# Mutating a nanobody against a phage head-tail adaptor

The starting design is a 115-residue nanobody modelled against the strands and neighbouring loops of an SPP1 family predicted phage head-tail adaptor from Breoghania. All structures and binding effects described here are computed predictions, not measurements.

Target sequence: MTRISDLATRLTVQRPVITDDGAGGAVTSFEPAGAIWGAVMVRGMAERFSDERLDGVVTHRIRLRAPSQVAGGWRLIKGARVFRVLAASDPDDRGRWLDLLAEEEGL

Starting nanobody: QVQLQESGGGLVQPGGSLRLSCAASGSISSFDSMGWYRQPPGKQREWVATIYRNGRILYADSVKGRFAISRDNAKNTVYLQMNDLKPEDTAVYYCNAFRDFSLSWGQGTQVTVSS

Computed backbone of the complex, before any changes:
């Protein structure tokens, strides 16, 4: 059970920006998209079994205050920790928060 | 735990089209979102597209205008229509489903775009 007061971590938000490299390809970079209150929650074991890419990659449950446009491909920053968003819900029925799962980079 | 099975991958020439399917073992209307990722050879897995329960759709910029995600709730299937394929689209494509902080992945289907 999550209370609004549990969303007490300040997370810097970065949105992906795709620019044309002039040669028919594209480059992904990130631009600041403000900051938001949320929580980086403790995960249980065994999140999903069939992903061969789980070695060395830590995933986290993160809850953000609503409204939020954070989606797949976006990054959330807490100090030196970088979270790449894998998937997110729409805000809950009460409009108070958005749930997401993110990979922690560098772990 | 829902099981997801991708199909529709294959070998195609540049400029060609493929339609990927992701069949779920249960109702897809219960998920917060479903989507597609891909892993190019020797590169990290990257996000491609997401469809939310309410029908909102998001695409990675690299595929906008060429790929279309859709779903059929009656068949419990999500699709990825891929048009104007390029060698850079070569990857294993994975579908996923997200609910309650749980993310399920399929086994993947290989797409190879080669002249």
């Amino acid at each position: 059970m999550t209370r609004i007061s549990d969303l007490a971590t300040r997370l810097t938000v970065q949105r992906p920006v795709i620019t044309d490299d002039g040669a028919g390809g594209a480059v992904t970079s990130f631009e600041p998209a403000g900051a938001i209150w949320g929580a980086v929650m403790v995960r249980g074991m065994a999140e999903r079994f069939s992903d061969e890419r789980l070695d060395g990659v830590v995933t986290h449950r993160i809850r953000l205050r609503a409204p939020s446009q954070v989606a797949g491909g976006w990054r959330l920053i807490k100090g030196a920790r970088v979270f790449r968003v894998l998937a997110a819900s729409d805000p809950d029925d009460r409009g108070r928060w958005l749930d997401l799962l993110a990979e922690e980079e560098g772990l | 735990q829902v099981q997801l099975q991708e199909s529709g991958g294959g070998l195609v020439q540049p400029g060609g089209s493929l339609r990927l399917s992701c069949a779920a073992s249960g109702s897809i209307s219960s998920f917060d979102s479903m989507g597609w990722y891909r892993q190019p050879p020797g590169k990290q897995r990257e996000w491609v597209a997401t469809i939310y329960r309410n029908g909102r759709i998001l695409y990675a910029d690299s595929v906008k205008g060429r790929f279309a995600i859709s779903r059929d709730n009656a068949k419990n299937t999500v699709y990825l229509q891929m048009n104007d394929l390029k060698p850079e689209d070569t990857a294993v494509y994975y579908c996923n489903a997200f609910r309650d902080f749980s993310l399920s992945w399929g086994q993947g289907t290989q797409v190879t775009v080669s002249s």

Numbering is sequential along each chain, not by an antibody scheme. Residues belong to the nanobody unless identified as the target's.

CDR3, the third binding loop, lays Phe98, Phe101 and Leu103 across a largely nonpolar surface that includes target Met41, Leu86, Ala87 and Leu101. CDR1 and CDR2 meet the target from Ala88 to Asp90. The framework also takes part: Tyr37 hydrogen-bonds to the backbone of target Leu86, Trp47 rests on target Gly72, and Arg45 forms a salt bridge with target Glu103.

Each mutant is built from and compared with the parent sequence, meaning the best design so far.

## 1. Tyr52His

Tyr52 in CDR2 lies against target Ser89 and Asp90. Histidine brings a predicted loss, so tyrosine stays. The mutant has no reliable modelled placement, but a smaller, more polar ring may cover this patch less well.

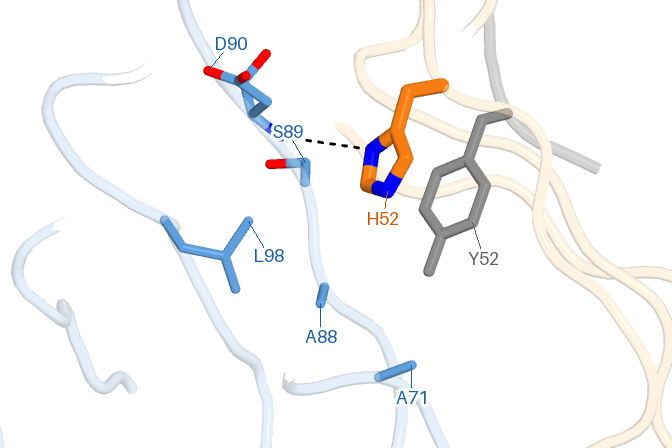
Tyr52His near target Ser89 and Asp90, with the old side chain gray, the new one orange and target residues blue. The close-ups each come from a single predicted structure, whose polar contacts are dashed; only those that persist from model to model count as bonds in the text.

## 2. Ser33Thr/Phe98His

Ser33 in CDR1 hydrogen-bonds to the backbone of target Ala88, while Phe98 in CDR3 covers target Ala87, Ala88, Asp99, Leu100 and Leu101. The pair gives a large predicted loss and leaves the binding geometry uncertain. Threonine's extra methyl could crowd the backbone, or histidine could suit the nonpolar surface poorly; the effects cannot be separated.

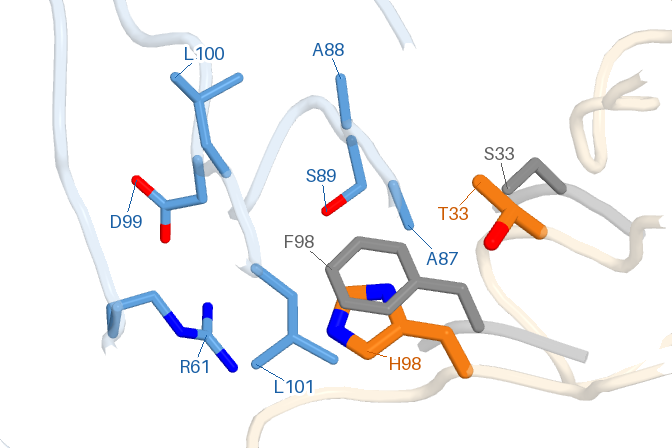
Ser33Thr/Phe98His with target Ala87, Ala88, Ser89 and Leu101.

## 3. Phe101Ile

Phe101 in CDR3 sits among target Met41, Arg61, Arg63, Asp99 and Leu100. The predicted loss with isoleucine is large, and no dependable complex emerges. Hydrophobicity alone seems insufficient, perhaps because a branched chain cannot replace a flat ring against methionine and arginine.

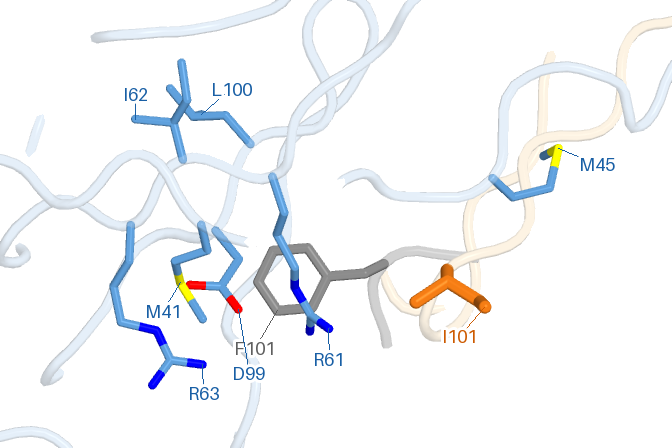
Phe101Ile beside target Met41, Arg61 and Arg63.

## 4. Phe101Gln

The same phenylalanine, lying against target Met41 and Arg61, becomes glutamine. This too is a large predicted loss, with no trustworthy contacts to inspect. Glutamine offers hydrogen bonds, but these probably cannot repay the removal of a broad packing surface.

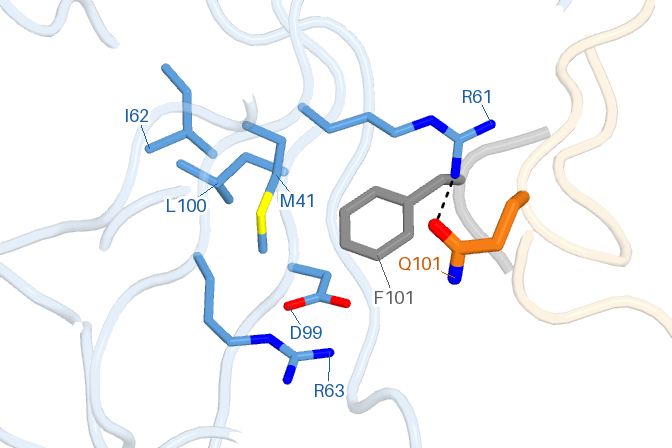
Phe101Gln among target Met41, Arg61, Asp99 and Leu100.

## 5. Asn54Gly

Asn54 in CDR2 hydrogen-bonds to target Asp90. Removing its side chain produces a predicted loss. Glycine only grazes target Asp93, and the missing bond is the likely cost, possibly along with a more flexible loop.

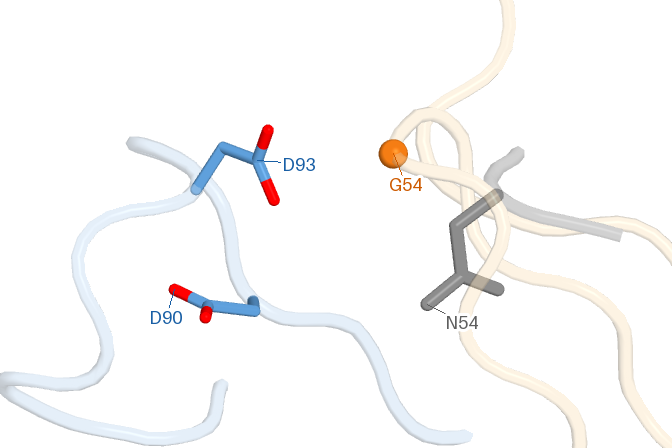
Asn54Gly near target Asp90 and Asp93.

## 6. Tyr52Met/Phe101Trp

Tyr52 touches target Ser89 and Asp90, and Phe101 occupies the patch around target Met41 and Arg61. Changing both yields a predicted gain, and this mutant becomes the parent sequence.

Met52 keeps the tyrosine's partners and adds target Ala88 and Leu98. Trp101 stays on its patch, trading target Arg63 for Leu101. The nanobody also shifts: Lys43 meets target Gly25 and Ala26, and Arg53 meets target Asp93. The Arg45 salt bridge disappears, as does the packing of Asp32 on target Ser89 and Tyr37 on target Leu86. A flexible nonpolar chain and a wider ring plausibly fit better, but neither mutation can be credited alone.

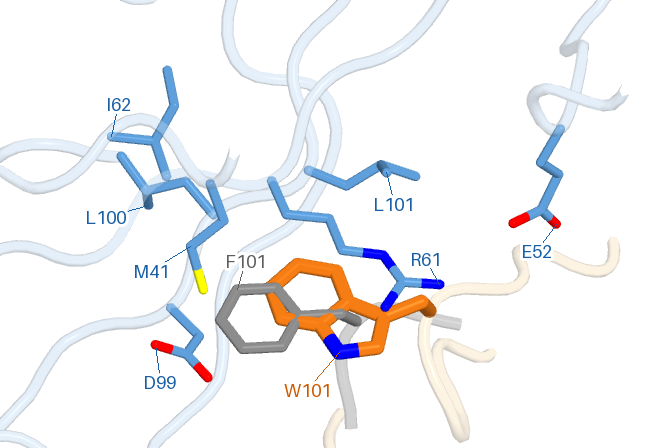
Phe101Trp with target Met41, Arg61, Asp99, Leu100 and Leu101.

## 7. Arg53Leu

Arg53 in CDR2 now leans on target Asp93 and forms a salt bridge with it. Leucine leads to a predicted loss. It finds no lasting partner, and Lys43 stops packing against target Gly25 and Ala26. This acidic target loop appears to favor a positive charge over a hydrocarbon.

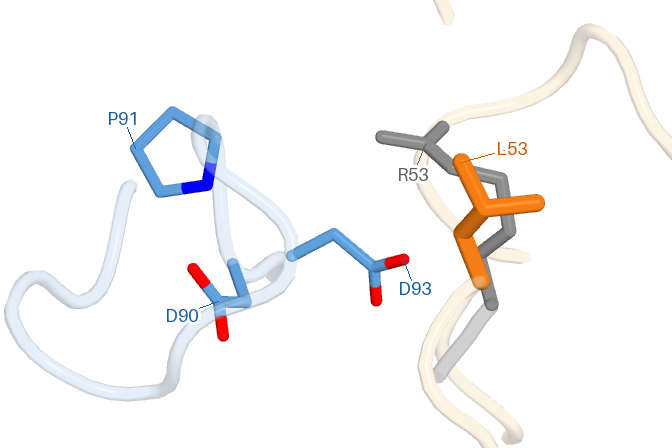
Arg53Leu beside target Asp90, Pro91 and Asp93.

## 8. Ser33Pro

Ser33 still hydrogen-bonds to the backbone of target Ala88. With proline, the result is a large predicted loss. The ring touches target Ala87, Ala88 and Ser89 but cannot donate a hydrogen bond. The nanobody moves, recovering the Arg45 salt bridge while bringing Asp32 near the like-charged target Asp93. The lost bond and this repulsion probably outweigh the added packing.

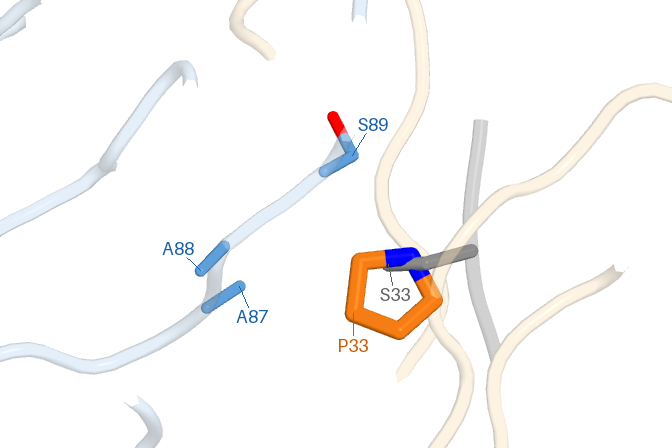
Ser33Pro against target Ala87, Ala88 and Ser89.

## 9. Asp32Ile

Asp32 in CDR1 only brushes target Ser89 in the parent sequence. Isoleucine causes a large predicted loss. It settles against that serine, while Met52 loses target Asp90 and Phe98 loses target Ala88. These small changes hardly explain the size of the effect; aspartate may help shape CDR1.

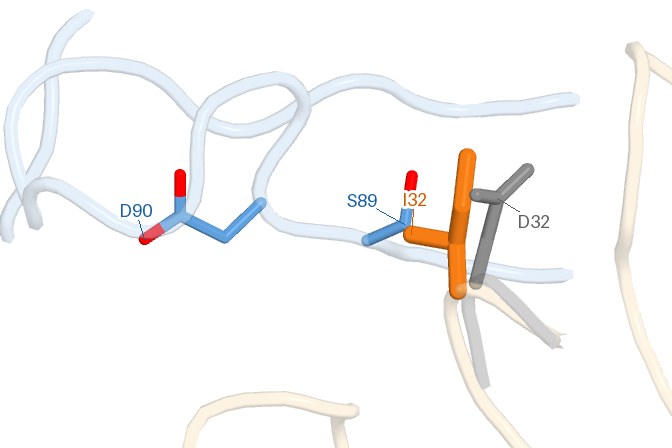
Asp32Ile near target Ser89 and Asp90.

## 10. Trp101His

Trp101 spans target Met41, Arg61, Asp99, Leu100 and Leu101. A large predicted loss follows the change to histidine. The smaller ring touches and hydrogen-bonds to target Arg61 but gives up the rest of the patch, suggesting that a polar contact is a poor exchange for broad coverage.

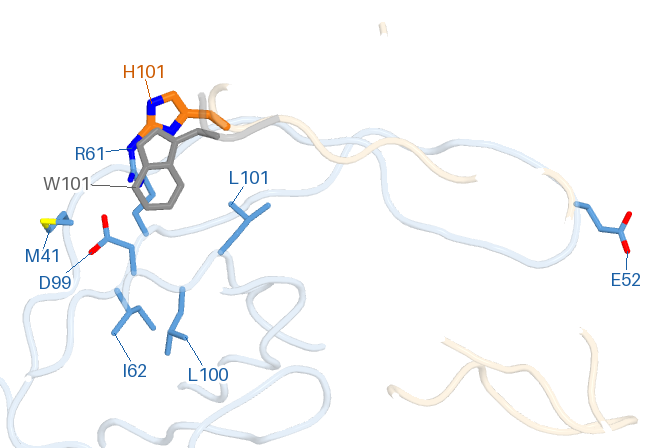
Trp101His among target Met41, Arg61, Asp99 and Leu101.

## 11. Ser33Ile/Arg56Thr

Both original residues hydrogen-bond to the target backbone, Ser33 at target Ala88 and CDR2's Arg56 at target Ser68. Together the mutations give a large predicted loss, and the mutant cannot be placed reliably. Isoleucine lacks serine's hydroxyl and threonine lacks arginine's reach, so either could be responsible.

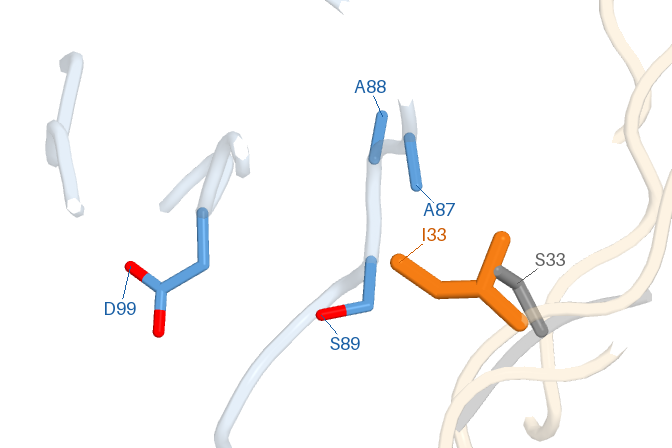
Ser33Ile near target Ala87, Ala88 and Ser89, with the mutant laid onto the pose of the parent sequence.

## 12. Ser33Ala/Asn54Ser

Ser33 bonds to the backbone of target Ala88, while Asn54 bonds to target Asp90 and touches target Asp93. The outcome is a predicted loss. Ser54 preserves the bond to target Asp90, but Ala33 scarcely reaches its partner, and Arg53 loses its salt bridge. The missing hydroxyl at position 33 and a looser hold on the acidic loop may both contribute.

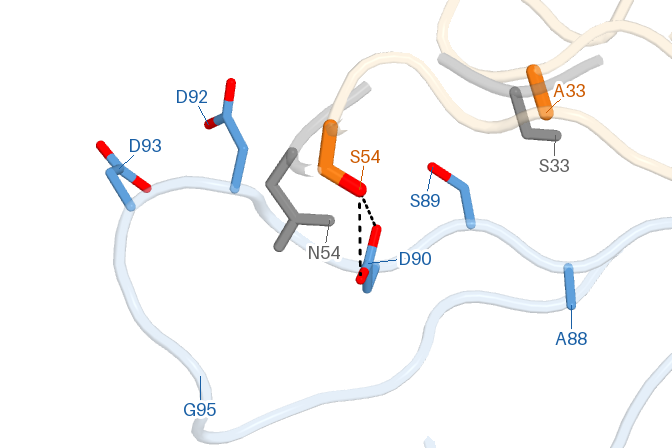
Ser33Ala/Asn54Ser with target Ala88, Asp90 and Asp93.

## 13. Asn96Tyr

Asn96, at the base of CDR3, makes glancing contact with target Leu86. Tyrosine delivers a predicted gain and joins the parent sequence. It only skims target Ala87, and Lys43 stops packing against target Gly25, so the contacts do not explain the gain. Better support for CDR3 is one possibility.

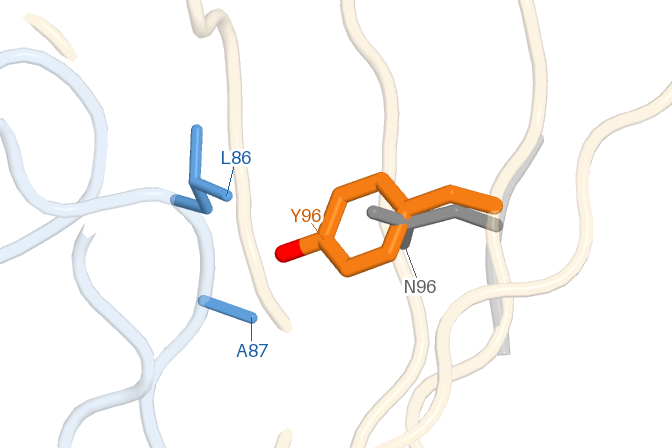
Asn96Tyr beside target Leu86 and Ala87.

## 14. Leu58Gln

Leu58 in CDR2 rests on target Ala71. The mutant shows a predicted gain, and glutamine is carried forward. Gln58 retains that contact and adds a hydrogen bond to the backbone of target Val70. Its amide probably helps by satisfying a backbone group in this loop, which leucine cannot do.

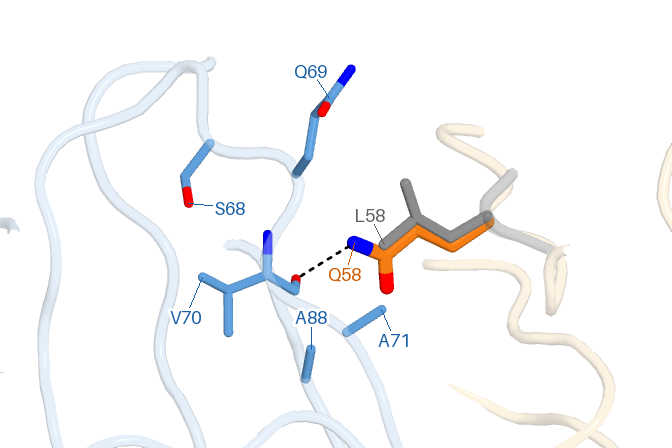
Leu58Gln near target Gln69, Val70 and Ala71.

## 15. Arg56Lys

Arg56 hydrogen-bonds to the backbone of target Ser68. Predicted binding is essentially unchanged with lysine, and the parent sequence keeps arginine. Lys56 makes no persistent target contact, which suggests that this bond is dispensable, at least while the positive charge remains.

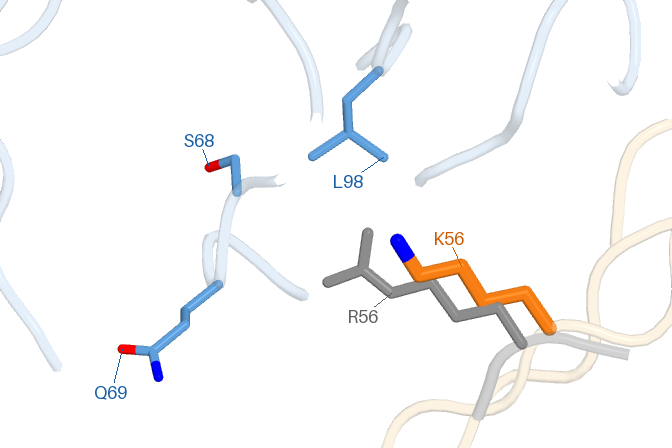
Arg56Lys with target Ser68, Gln69 and Leu98.

## 16. Met52Glu

Met52 nestles against target Ala88, Ser89 and Leu98. Glutamate incurs a large predicted loss. It hydrogen-bonds to the backbone of target Asp90 and new bonds appear elsewhere, but Ser33 and Lys43 lose theirs to target Ala88 and Ala26, respectively. A negative charge is probably costly in a partly nonpolar site beside an acidic loop.

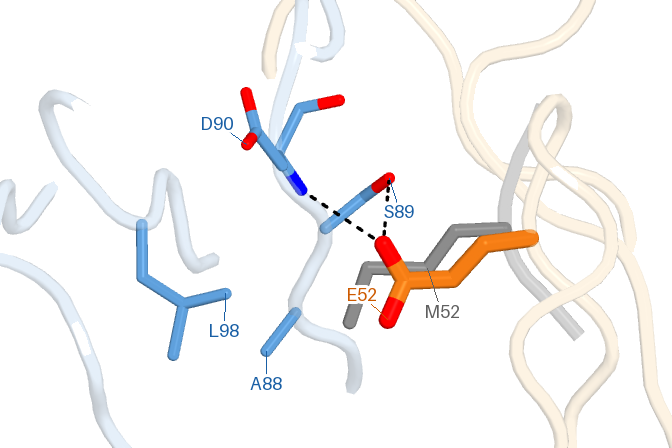
Met52Glu among target Ala88, Ser89, Asp90 and Leu98.

## 17. Arg53Tyr/Asn54Gln

Arg53 pairs with the charge of target Asp93, and Asn54 hydrogen-bonds to target Asp90. Replacing both results in a predicted loss. Tyr53 hardly meets target Asp90, while Gln54 lies against both aspartates without a hydrogen bond. Packing seems a weak substitute for polar interactions here, though each mutation's share is unknown.

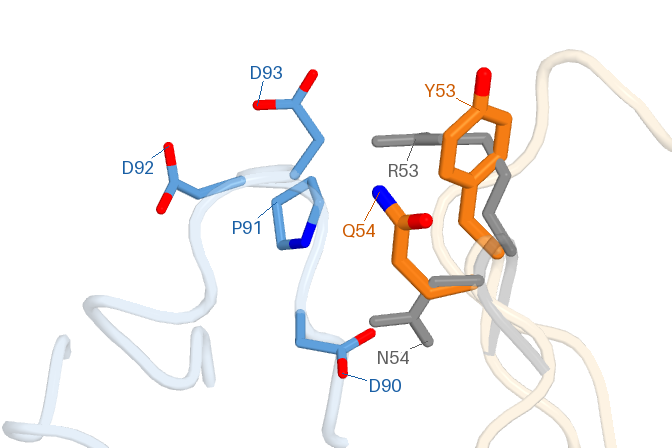
Arg53Tyr/Asn54Gln along the target from Asp90 to Asp93.

## 18. Trp101Ser

Trp101 covers target Met41, Arg61 and the strand from Asp99 to Leu101. Serine registers a predicted loss, so tryptophan stays. Ser101 makes only faint contact with target Arg43, Arg61 and Leu101, and lost packing is the likely cause. A new salt bridge between the nanobody's Lys43 and target Asp21 may soften the penalty.

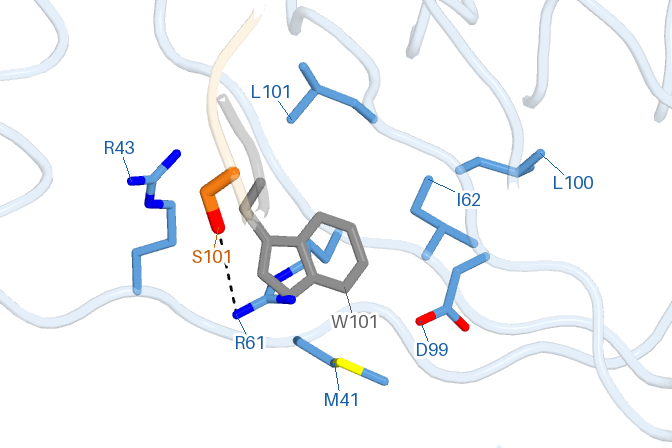
Trp101Ser near target Met41, Arg43, Arg61 and Leu101.

## The final design and what the target wants

The best design is mutant 14, which carries Tyr52Met/Leu58Gln/Asn96Tyr/Phe101Trp. It shows a large predicted gain over the start, and its interface is modelled with confidence.

Final nanobody: QVQLQESGGGLVQPGGSLRLSCAASGSISSFDSMGWYRQPPGKQREWVATIMRNGRIQYADSVKGRFAISRDNAKNTVYLQMNDLKPEDTAVYYCYAFRDWSLSWGQGTQVTVSS

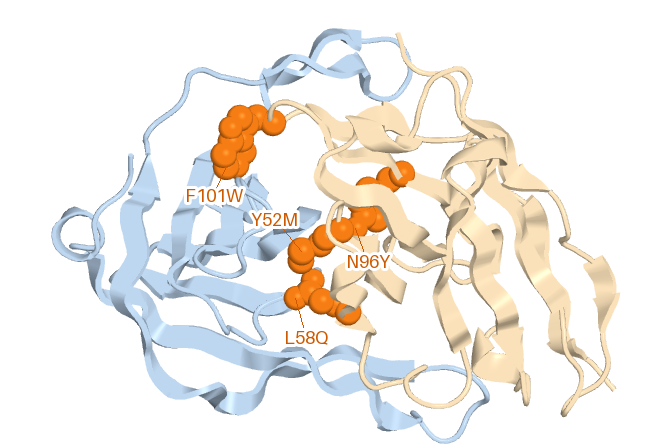
The whole final complex, with the target pale blue, the nanobody pale orange and side chains that differ from the start as orange spheres.

The predictions favor broad nonpolar coverage of the target's strands. Position 101 prefers a large aromatic ring over target Met41 and Arg61, with Phe98 and Leu103 covering the adjoining surface. Methionine at 52 reaches target Leu98, although its benefit is seen only together with Trp101. Tyrosine is favored at 96 for unclear reasons.

Around this core, the predictions favor well-placed polar groups: serine at 33 for the backbone of target Ala88, glutamine at 58 for that of target Val70, and Arg53 and Asn54 for target Asp93 and Asp90. Position 56 accepts arginine or lysine.

The changes predicted to be worth avoiding are smaller or nonaromatic side chains at 101, histidine or glutamate at 52, proline at 33, isoleucine at 32, and removal of the groups that pair with the acidic loop. An added hydrogen bond looks most useful when the existing packing survives alongside it.